# Reading a nanobody's interface with an AcVLRF1 family hydrolase

The target is an AcVLRF1 family peptidyl-tRNA hydrolase, or possibly one domain of it: MTTGSSEPSPSLESGGSSGSSGSAGSSGSAGGVAKAVHIPPERLARWLDNFATRHGETTYDAQPAVVTVHAADGAIARIDVPFGPLEDLSREGLIAHVLTDRRLGILLVRRGGYGAGVFHGLKLIDSKVGSRHVQGKTKAGGWSQQRFARRREGQARVAFEAAAEAAVRILLPHARQLDALICGGDRTAVDGVLLDPRLKAFPPLVQGPFLAVPDPRQKVLEQAGLEARALRIDLTEPS

The starting binder is a nanobody of 113 residues: QVQLVESGGGLVQPGRSLRLSCAASGYLFSVNPVAWYRQAPGKQRELVASIKSDGSTIYADSVKGRFTISRDNGKNTVYLQMNSLKPEDTAVYYCNVGRNYYWGQGTQVTVSS

Modelled complex:
């Protein structure tokens, strides 16, 4: 389970950390409780100040992929560096790094719909969303189960082609300027779109996390842009 | 579609070696970094080693000099050679493709007497 906790999370707070995150407390002797929070990059400086106020004087172990903050009372905040590596290995470097406006591509594909968008920082530059067309009525009557299944399969392929066309129209003009491509929805559907030869520039740009989203509408695409910029912080409280 | 299969885990005595493999199928492997992460019981998952498509590598301080990551793009496989194993290396080891993009199911490594 890969969902994060609330603040300033997208619309849905997930319970506990999951998706290859820490196991439920070990049967041996569990100390402090680890949990994950997600915050927008603009709140990191204040979040760190509040952490120090709550837990005491802090020290920073900043590495290219992760920054670990140790507080006097034993609390630990482990911050994954998005869009790494971090070059200035300090608190101030981390804050500046996450506040850098990045150009992000967003590709959301599900069986019921798709969305493609380009964000620069918080600003949506261009986007397209679309939905799957419902299978038309069967007029001939008496269609075999095999013929009906083939028609449904053909409609799924058309939906992936529409998503691929949206990706070509929206993402490809920005390919040289994108810092990353963040994807979501159904992994098999996204993979099908990214295998399109017109999109060969994009597989090298993918970065996680893979977003859990409902069928894409414009609002879903806009929220994904915010979620793609969010920081994951893993907290271990003192025992 | 992408599939990641980790193998090579097991129970070994301290000081011995293991070699983990991450075999991938699909289009993402050769164009993305691949990394090994590990997670011990009750701990957060941590990066062990990463190798970019151009062959450049990053290691956690706790494993530098003992572990070596390498890749064979012809076989779509990344390896983690783990030498001089210690009890604190005990964990489930996970393969990751594309900077947190796609994860394997993990393989258990246990180092004990």
């Amino acid at each position: 389970m890969t969902t994060g906790s609330s603040e300033p999370s997208p619309s849905l707070e997930s319970g506990g950390s999951s998706g290859s995150s820490g196991s439920a407390g070990s049967s041996g002797s569990a100390g402090g409780v680890a949990k994950a929070v997600h915050i927008p990059p603009e709140r990191l400086a204040r979040w760190l100040d509040n952490f120090a106020t709550r837990h005491g004087e802090t020290t920073y172990d900043a590495q290219p992929a992760v920054v670990t903050v140790h507080a006097a009372d034993g609390a630990i905040a482990r911050i994954d560096v998005p869009f790494g590596p971090l070059e200035d290995l300090s608190r101030e470097g981390l804050i500046a790094h996450v506040l850098t406006d990045r150009r992000l591509g967003i590709l959301l594909v599900r069986r019921g719909g798709y969305g493609a968008g380009v964000f620069h920082g918080l600003k949506l530059i261009d986007s397209k969303v679309g939905s799957r067309h419902v299978q038309g009525k069967t007029k001939a009557g008496g269609w075999s189960q095999q013929r009906f299944a083939r028609r449904r399969e053909g409609q799924a392929r058309v939906a992936f082609e529409a998503a691929a066309e949206a990706a070509v129209r929206i993402l490809l003009p920005h390919a040289r300027q994108l810092d990353a491509l963040i994807c979501g929805g159904d992994r098999t559907a996204v993979d099908g779109v990214l295998l399109d030869p017109r999109l060969k520039a994009f597989p090298p740009l993918v970065q996680g996390p893979f977003l859990a989203v409902p069928d894409p509408r414009q609002k879903v695409l806009e929220q994904a842009g915010l979620e793609a910029r969010a920081l994951r912080i893993d907290l271990t409280e003192p025992s | 579609q992408v599939q990641l299969v980790e193998s090579g885990g097991g129970l070994v005595q301290p000081g011995r070696s293991l070699r983990l493999s991450c075999a991938a199928s699909g289009y993402l492997f050769s164009v993305n970094p691949v990394a090994w992460y590990r997670q011990a019981p009750g701990k957060q998952r941590e990066l062990v080693a990463s190798i970019k498509s151009d062959g450049s590598t990053i290691y956690a301080d706790s494993v530098k000099g003992r572990f070596t990551i390498s890749r064979d793009n012809g076989k779509n496989t990344v390896y983690l050679q783990m030498n001089s194993l210690k009890p604190e290396d005990t964990a489930v080891y996970y393969c990751n493709v594309g900077r947190n993009y796609y994860w394997g199911q993990g393989t258990q490594v246990t180092v004990s007497s």

Residues are numbered sequentially along each chain, not by an antibody scheme. Every structure and binding effect described here is computed rather than measured.

The site combines helical target residues, including Arg187, Asp191, Leu194, Leu195, Pro203 and Pro204, with a loop running from Val206 to Phe210. The nanobody's first binding loop, CDR1, lies against the helical portion, while CDR3 meets the target loop and Arg187. Each variant is made from the best design so far, called the working design, and compared with it.

## 1. N32L

We begin with N32L, and the prediction is much weaker binding. Binder Asn32, in CDR1, hydrogen-bonds to the backbone of target Pro203. Leucine is similar in size, but its side chain cannot form such a bond. Losing the polar group may be the problem, although the variant has no reliable pose to check this against. Asn32 stays.

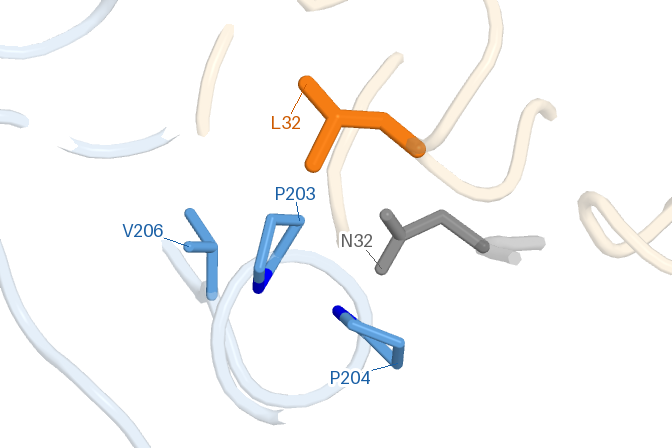
N32L beside target Pro203, Pro204 and Val206, with the old side chain in gray, the new one in orange and the target's residues in blue. In every panel, a dashed line is a polar contact in that particular model; only those that persist from model to model count as bonds in the text.

## 2. Y27E

The binder bearing Y27E is predicted to underperform the working design. Tyr27, in CDR1, hydrogen-bonds to target Asp191 and rests against that residue, Leu194, Leu195 and Pro203. Glutamate keeps only the Leu195 contact, and the pose shifts, with binder Tyr101 gaining a hydrogen bond to Asp191. A carboxylate probably suits neither the hydrophobic patch nor the acidic neighbor. Tyr27 is kept.

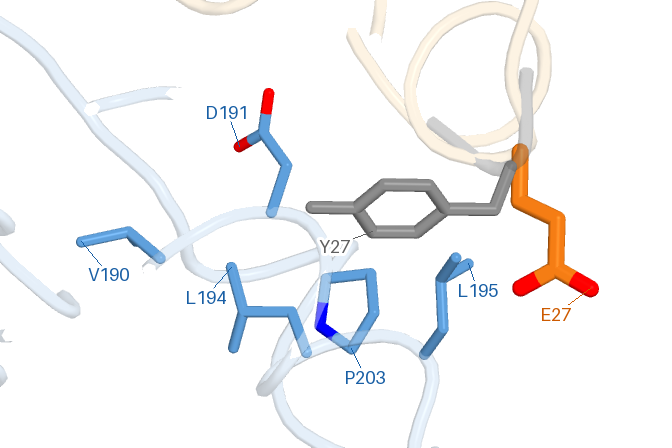
Y27E with target Val190, Asp191, Leu194, Leu195 and Pro203.

## 3. P33T

Bearing P33T, the binder is expected to hold the target more strongly. Neither proline nor threonine makes steady target contact from this CDR1 position. However, the binder settles differently and gains hydrogen bonds elsewhere: from Gln1 to target Thr188, from Asn32 to the backbone of target Val206, and between the backbones of Gly98 and target Gly208.

Proline restricts backbone geometry, so replacing it may let the loop find a better fit. P33T joins the working design.

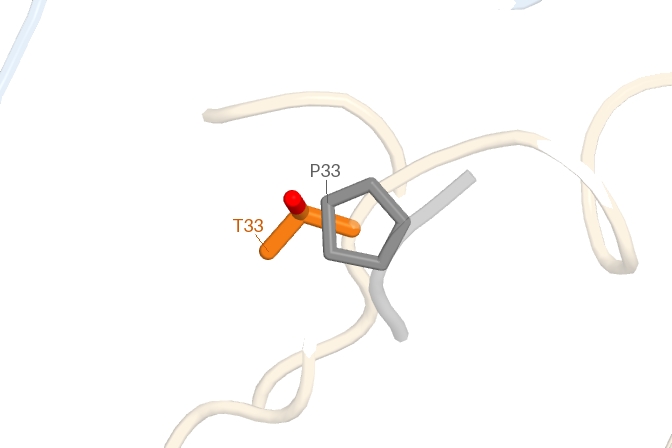
P33T, with no target residue near enough to be drawn.

## 4. V31I

The model suggests that V31I leaves affinity higher than before. In CDR1, Val31 lies against target Pro203 and Pro204, whereas isoleucine, larger by one carbon, meets Val206 in a shifted pose. Binder Val2 now touches target Asp191 and Leu195, and binder Gln44 reaches target Ala34. In exchange, binder Gln1 loses its bond to target Thr188, while binder Leu28 loses its packing against target Pro203 and Asn32 its bond to that residue.

A better hydrophobic fit at Val206 is plausible, though the wider rearrangement may also contribute. V31I is carried forward.

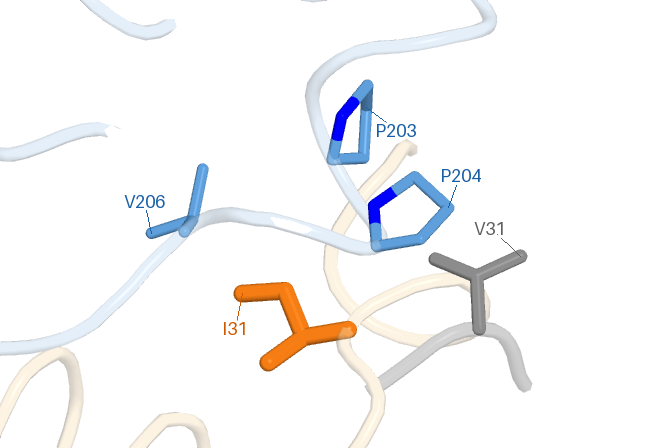
V31I with target Pro203, Pro204 and Val206.

## 5. I31T

Turning to I31T, the prediction is a large loss of binding. Threonine touches target Pro204 instead of Val206, and the binder moves. Its Leu28 and Asn32 recover their interactions with target Pro203, and its Arg45 backbone bonds to target Arg78, but the recent Val2 and Gln44 contacts disappear.

Valine, isoleucine and threonine all branch at the beta carbon, so isoleucine's advantage likely comes from greater reach and nonpolar surface. Ile31 stays.

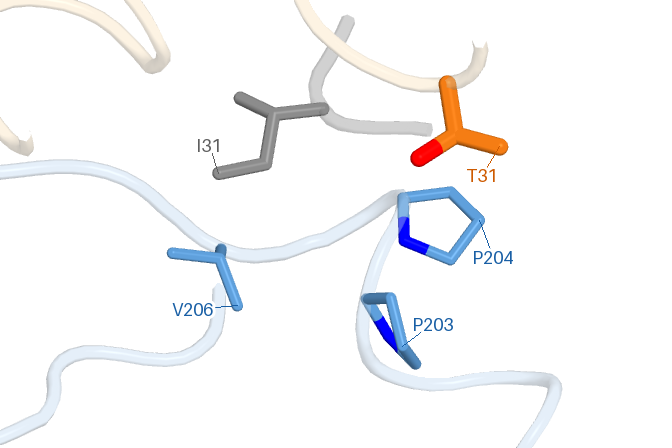
I31T with target Pro203, Pro204 and Val206.

## 6. S30R

The binder carrying S30R outperforms the working design in the prediction. Ser30, in CDR1, only grazes target Pro203 and Pro204. Arginine lies against Pro203 and hydrogen-bonds to the backbone of target Lys200. Its long stem offers a surface for the proline ring, and its tip can donate to a backbone carbonyl, but this comparison cannot show whether either feature causes the gain. S30R is adopted.

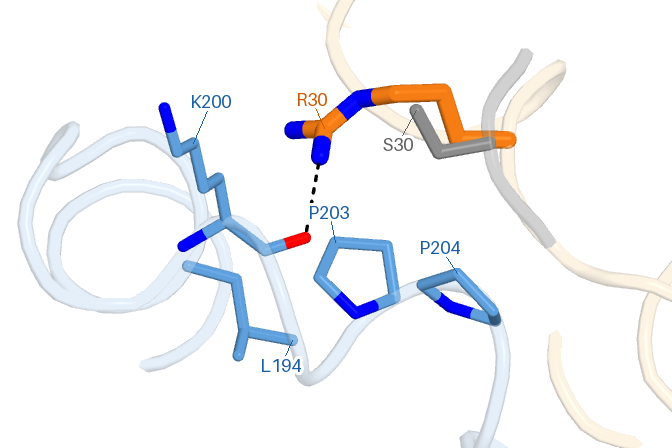
S30R with target Leu194, Lys200, Pro203 and Pro204.

## 7. G98E

With G98E, the binder is predicted to bind far less strongly. Gly98, in CDR3, forms a main-chain hydrogen bond with target Gly208. Such pairing brings the chains close, and glutamate adds both bulk and charge. Either could interfere, but no dependable pose emerges to show how. Gly98 is retained.

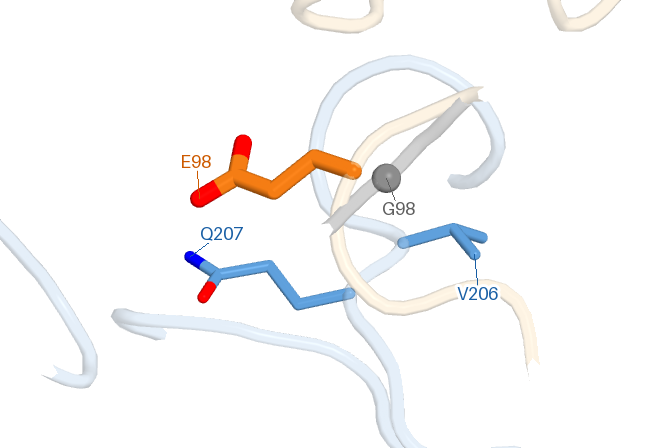
G98E laid onto the working design's pose, with target Val206 and Gln207.

## 8. G98Q

The model suggests that G98Q leaves affinity far lower than before. Glutamine resembles glutamate without the charge, yet this variant cannot be placed with confidence either. Charge alone is therefore an unlikely explanation. Pairing with target Gly208 probably depends on glycine's small size or unusual backbone freedom, and the working design keeps it.

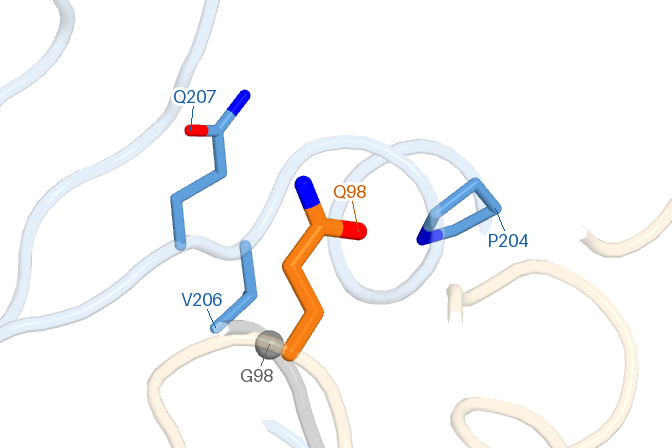
G98Q laid onto the working design's pose, with target Pro204, Val206 and Gln207.

## 9. G26I

For G26I, the predicted call is sharply reduced binding. Gly26, in CDR1, just brushes target Leu195, and isoleucine makes no lasting target contact. These contacts do not explain so large a loss. One possibility is that a branched residue distorts the backbone that positions neighboring Tyr27. Gly26 stays.

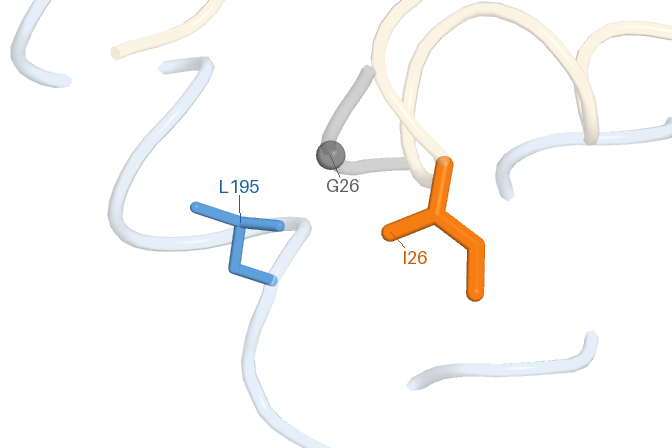
G26I with target Leu195.

## 10. Y102F

The binder bearing Y102F is computed to perform much like the working design. Tyr102, in CDR3, leans on target Arg187, and phenylalanine does the same. The ring they share appears sufficient for this contact, with the hydroxyl adding little. The mutation is not carried forward.

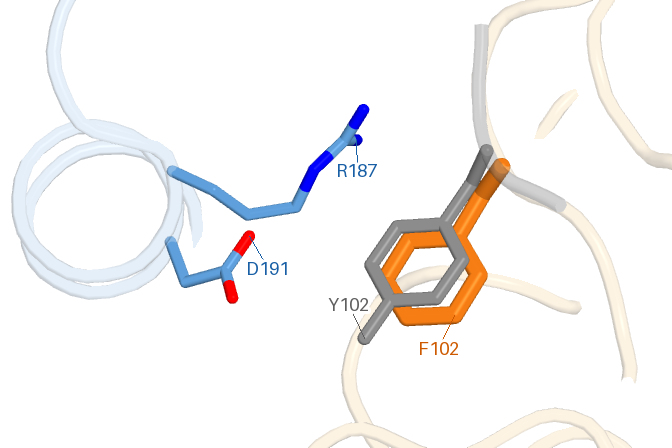
Y102F with target Arg187 and Asp191.

## 11. Y27V

Bearing Y27V, the binder is expected to bind much more weakly. Valine lacks both the hydroxyl for bonding to target Asp191 and the broad ring that spans Leu194, Leu195 and Pro203. The variant's pose is too uncertain to interpret. Taken with Y27E, the result suggests that neither a polar tip nor a small hydrophobic group can stand in for tyrosine, so Tyr27 remains.

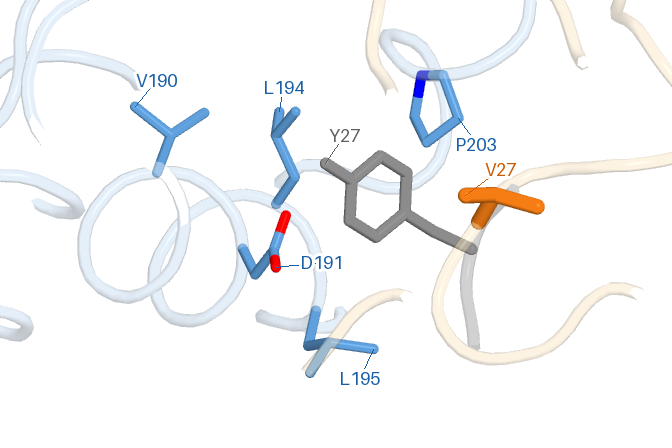
Y27V laid onto the working design's pose, with target Val190, Asp191, Leu194, Leu195 and Pro203.

## 12. R30E

The model suggests that R30E leaves affinity about where it was. Glutamate still lies against target Pro203 but lacks the bond to the Lys200 backbone. Since even reversing the charge makes little difference, neither that bond nor a positive charge seems essential to the gain from S30R. Arg30 is kept.

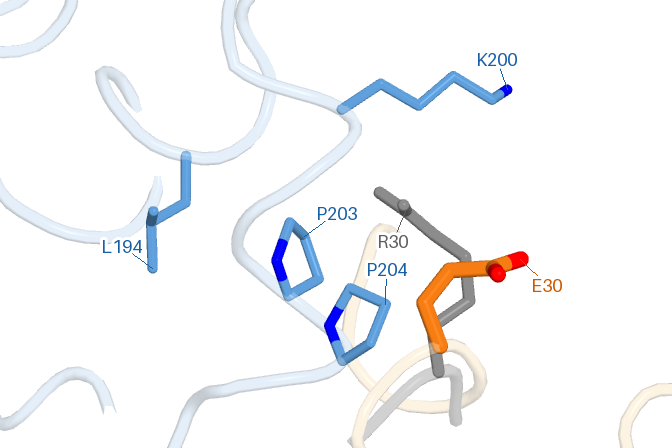
R30E with target Leu194, Lys200, Pro203 and Pro204.

## 13. R30K

Looking at R30K, the prediction is essentially unchanged binding. The pose shifts, the bond to target Lys200 is absent, and lysine only skims target Pro203 and Pro204, much as serine does. Contacts thus fail to explain why serine fares worse. Arginine, glutamate and lysine are all longer, which may be what matters. Arg30 stays.

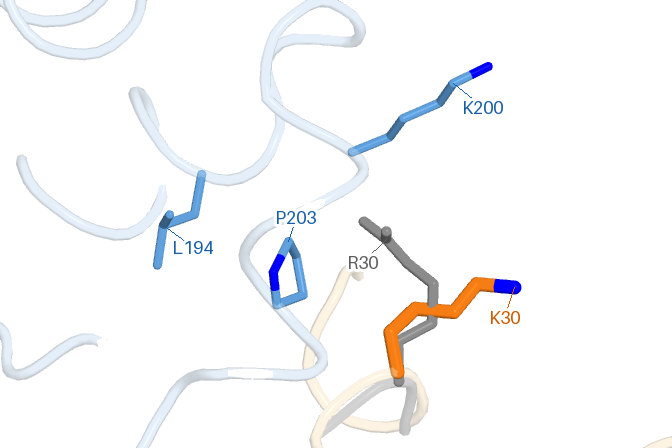
R30K with target Leu194, Lys200 and Pro203.

## 14. I31F

The binder carrying I31F is predicted to fall far short of the working design. Ile31 fits against target Val206, whereas the phenylalanine variant yields no trustworthy pose. The rigid ring may be too bulky or poorly shaped for the space. Alongside valine and threonine, this points to a narrow preference for a medium-sized aliphatic side chain. Ile31 is retained.

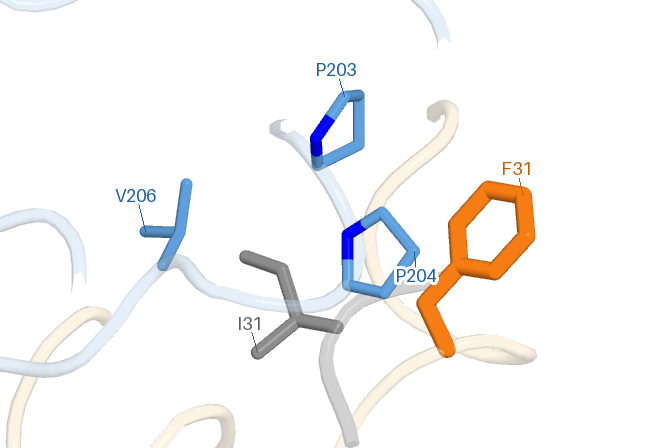
I31F with target Pro203, Pro204 and Val206.

## What the target wants from a binder

The best design overall combines S30R, V31I and P33T: QVQLVESGGGLVQPGRSLRLSCAASGYLFRINTVAWYRQAPGKQRELVASIKSDGSTIYADSVKGRFTISRDNGKNTVYLQMNSLKPEDTAVYYCNVGRNYYWGQGTQVTVSS

It is predicted to bind far better than the starting nanobody, and its interface is modelled with confidence.

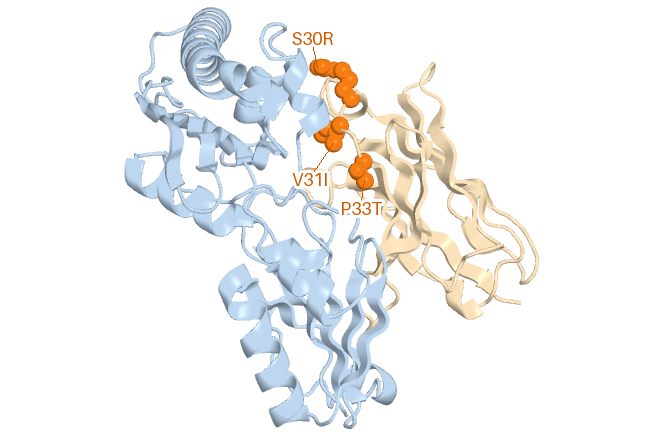
The whole final complex, with the target in pale blue, the binder in pale orange and the side chains that differ from the start as orange spheres.

In CDR1, the predictions favor Tyr27, which bonds to target Asp191 while covering the adjacent hydrophobic patch, and Ile31 against target Val206. They prefer threonine to proline at binder position 33, probably for loop shape. Position 30 accepts arginine, lysine or glutamate about equally, suggesting that length matters more than charge.

In CDR3, the favored design pairs the backbones of Gly98 and Arg99 with target Gly208 and sets either tyrosine or phenylalanine at position 102 against target Arg187. Binder Tyr101 contacts target Cys183, Val206, Gln207 and Phe210. From the framework, Val2 touches target Asp191, Gln44 hydrogen-bonds to target Arg78 and Thr236, and Arg45 and Trp103 rest on target Ser11 and Leu12. Side-chain preferences at binder positions 99 and 101 and in the framework remain untested.

The predictions argue against glutamate or valine at binder position 27, threonine or phenylalanine at 31, and leucine in place of Asn32. They also favor keeping Gly26 and Gly98, where every side chain tried carries a large predicted cost.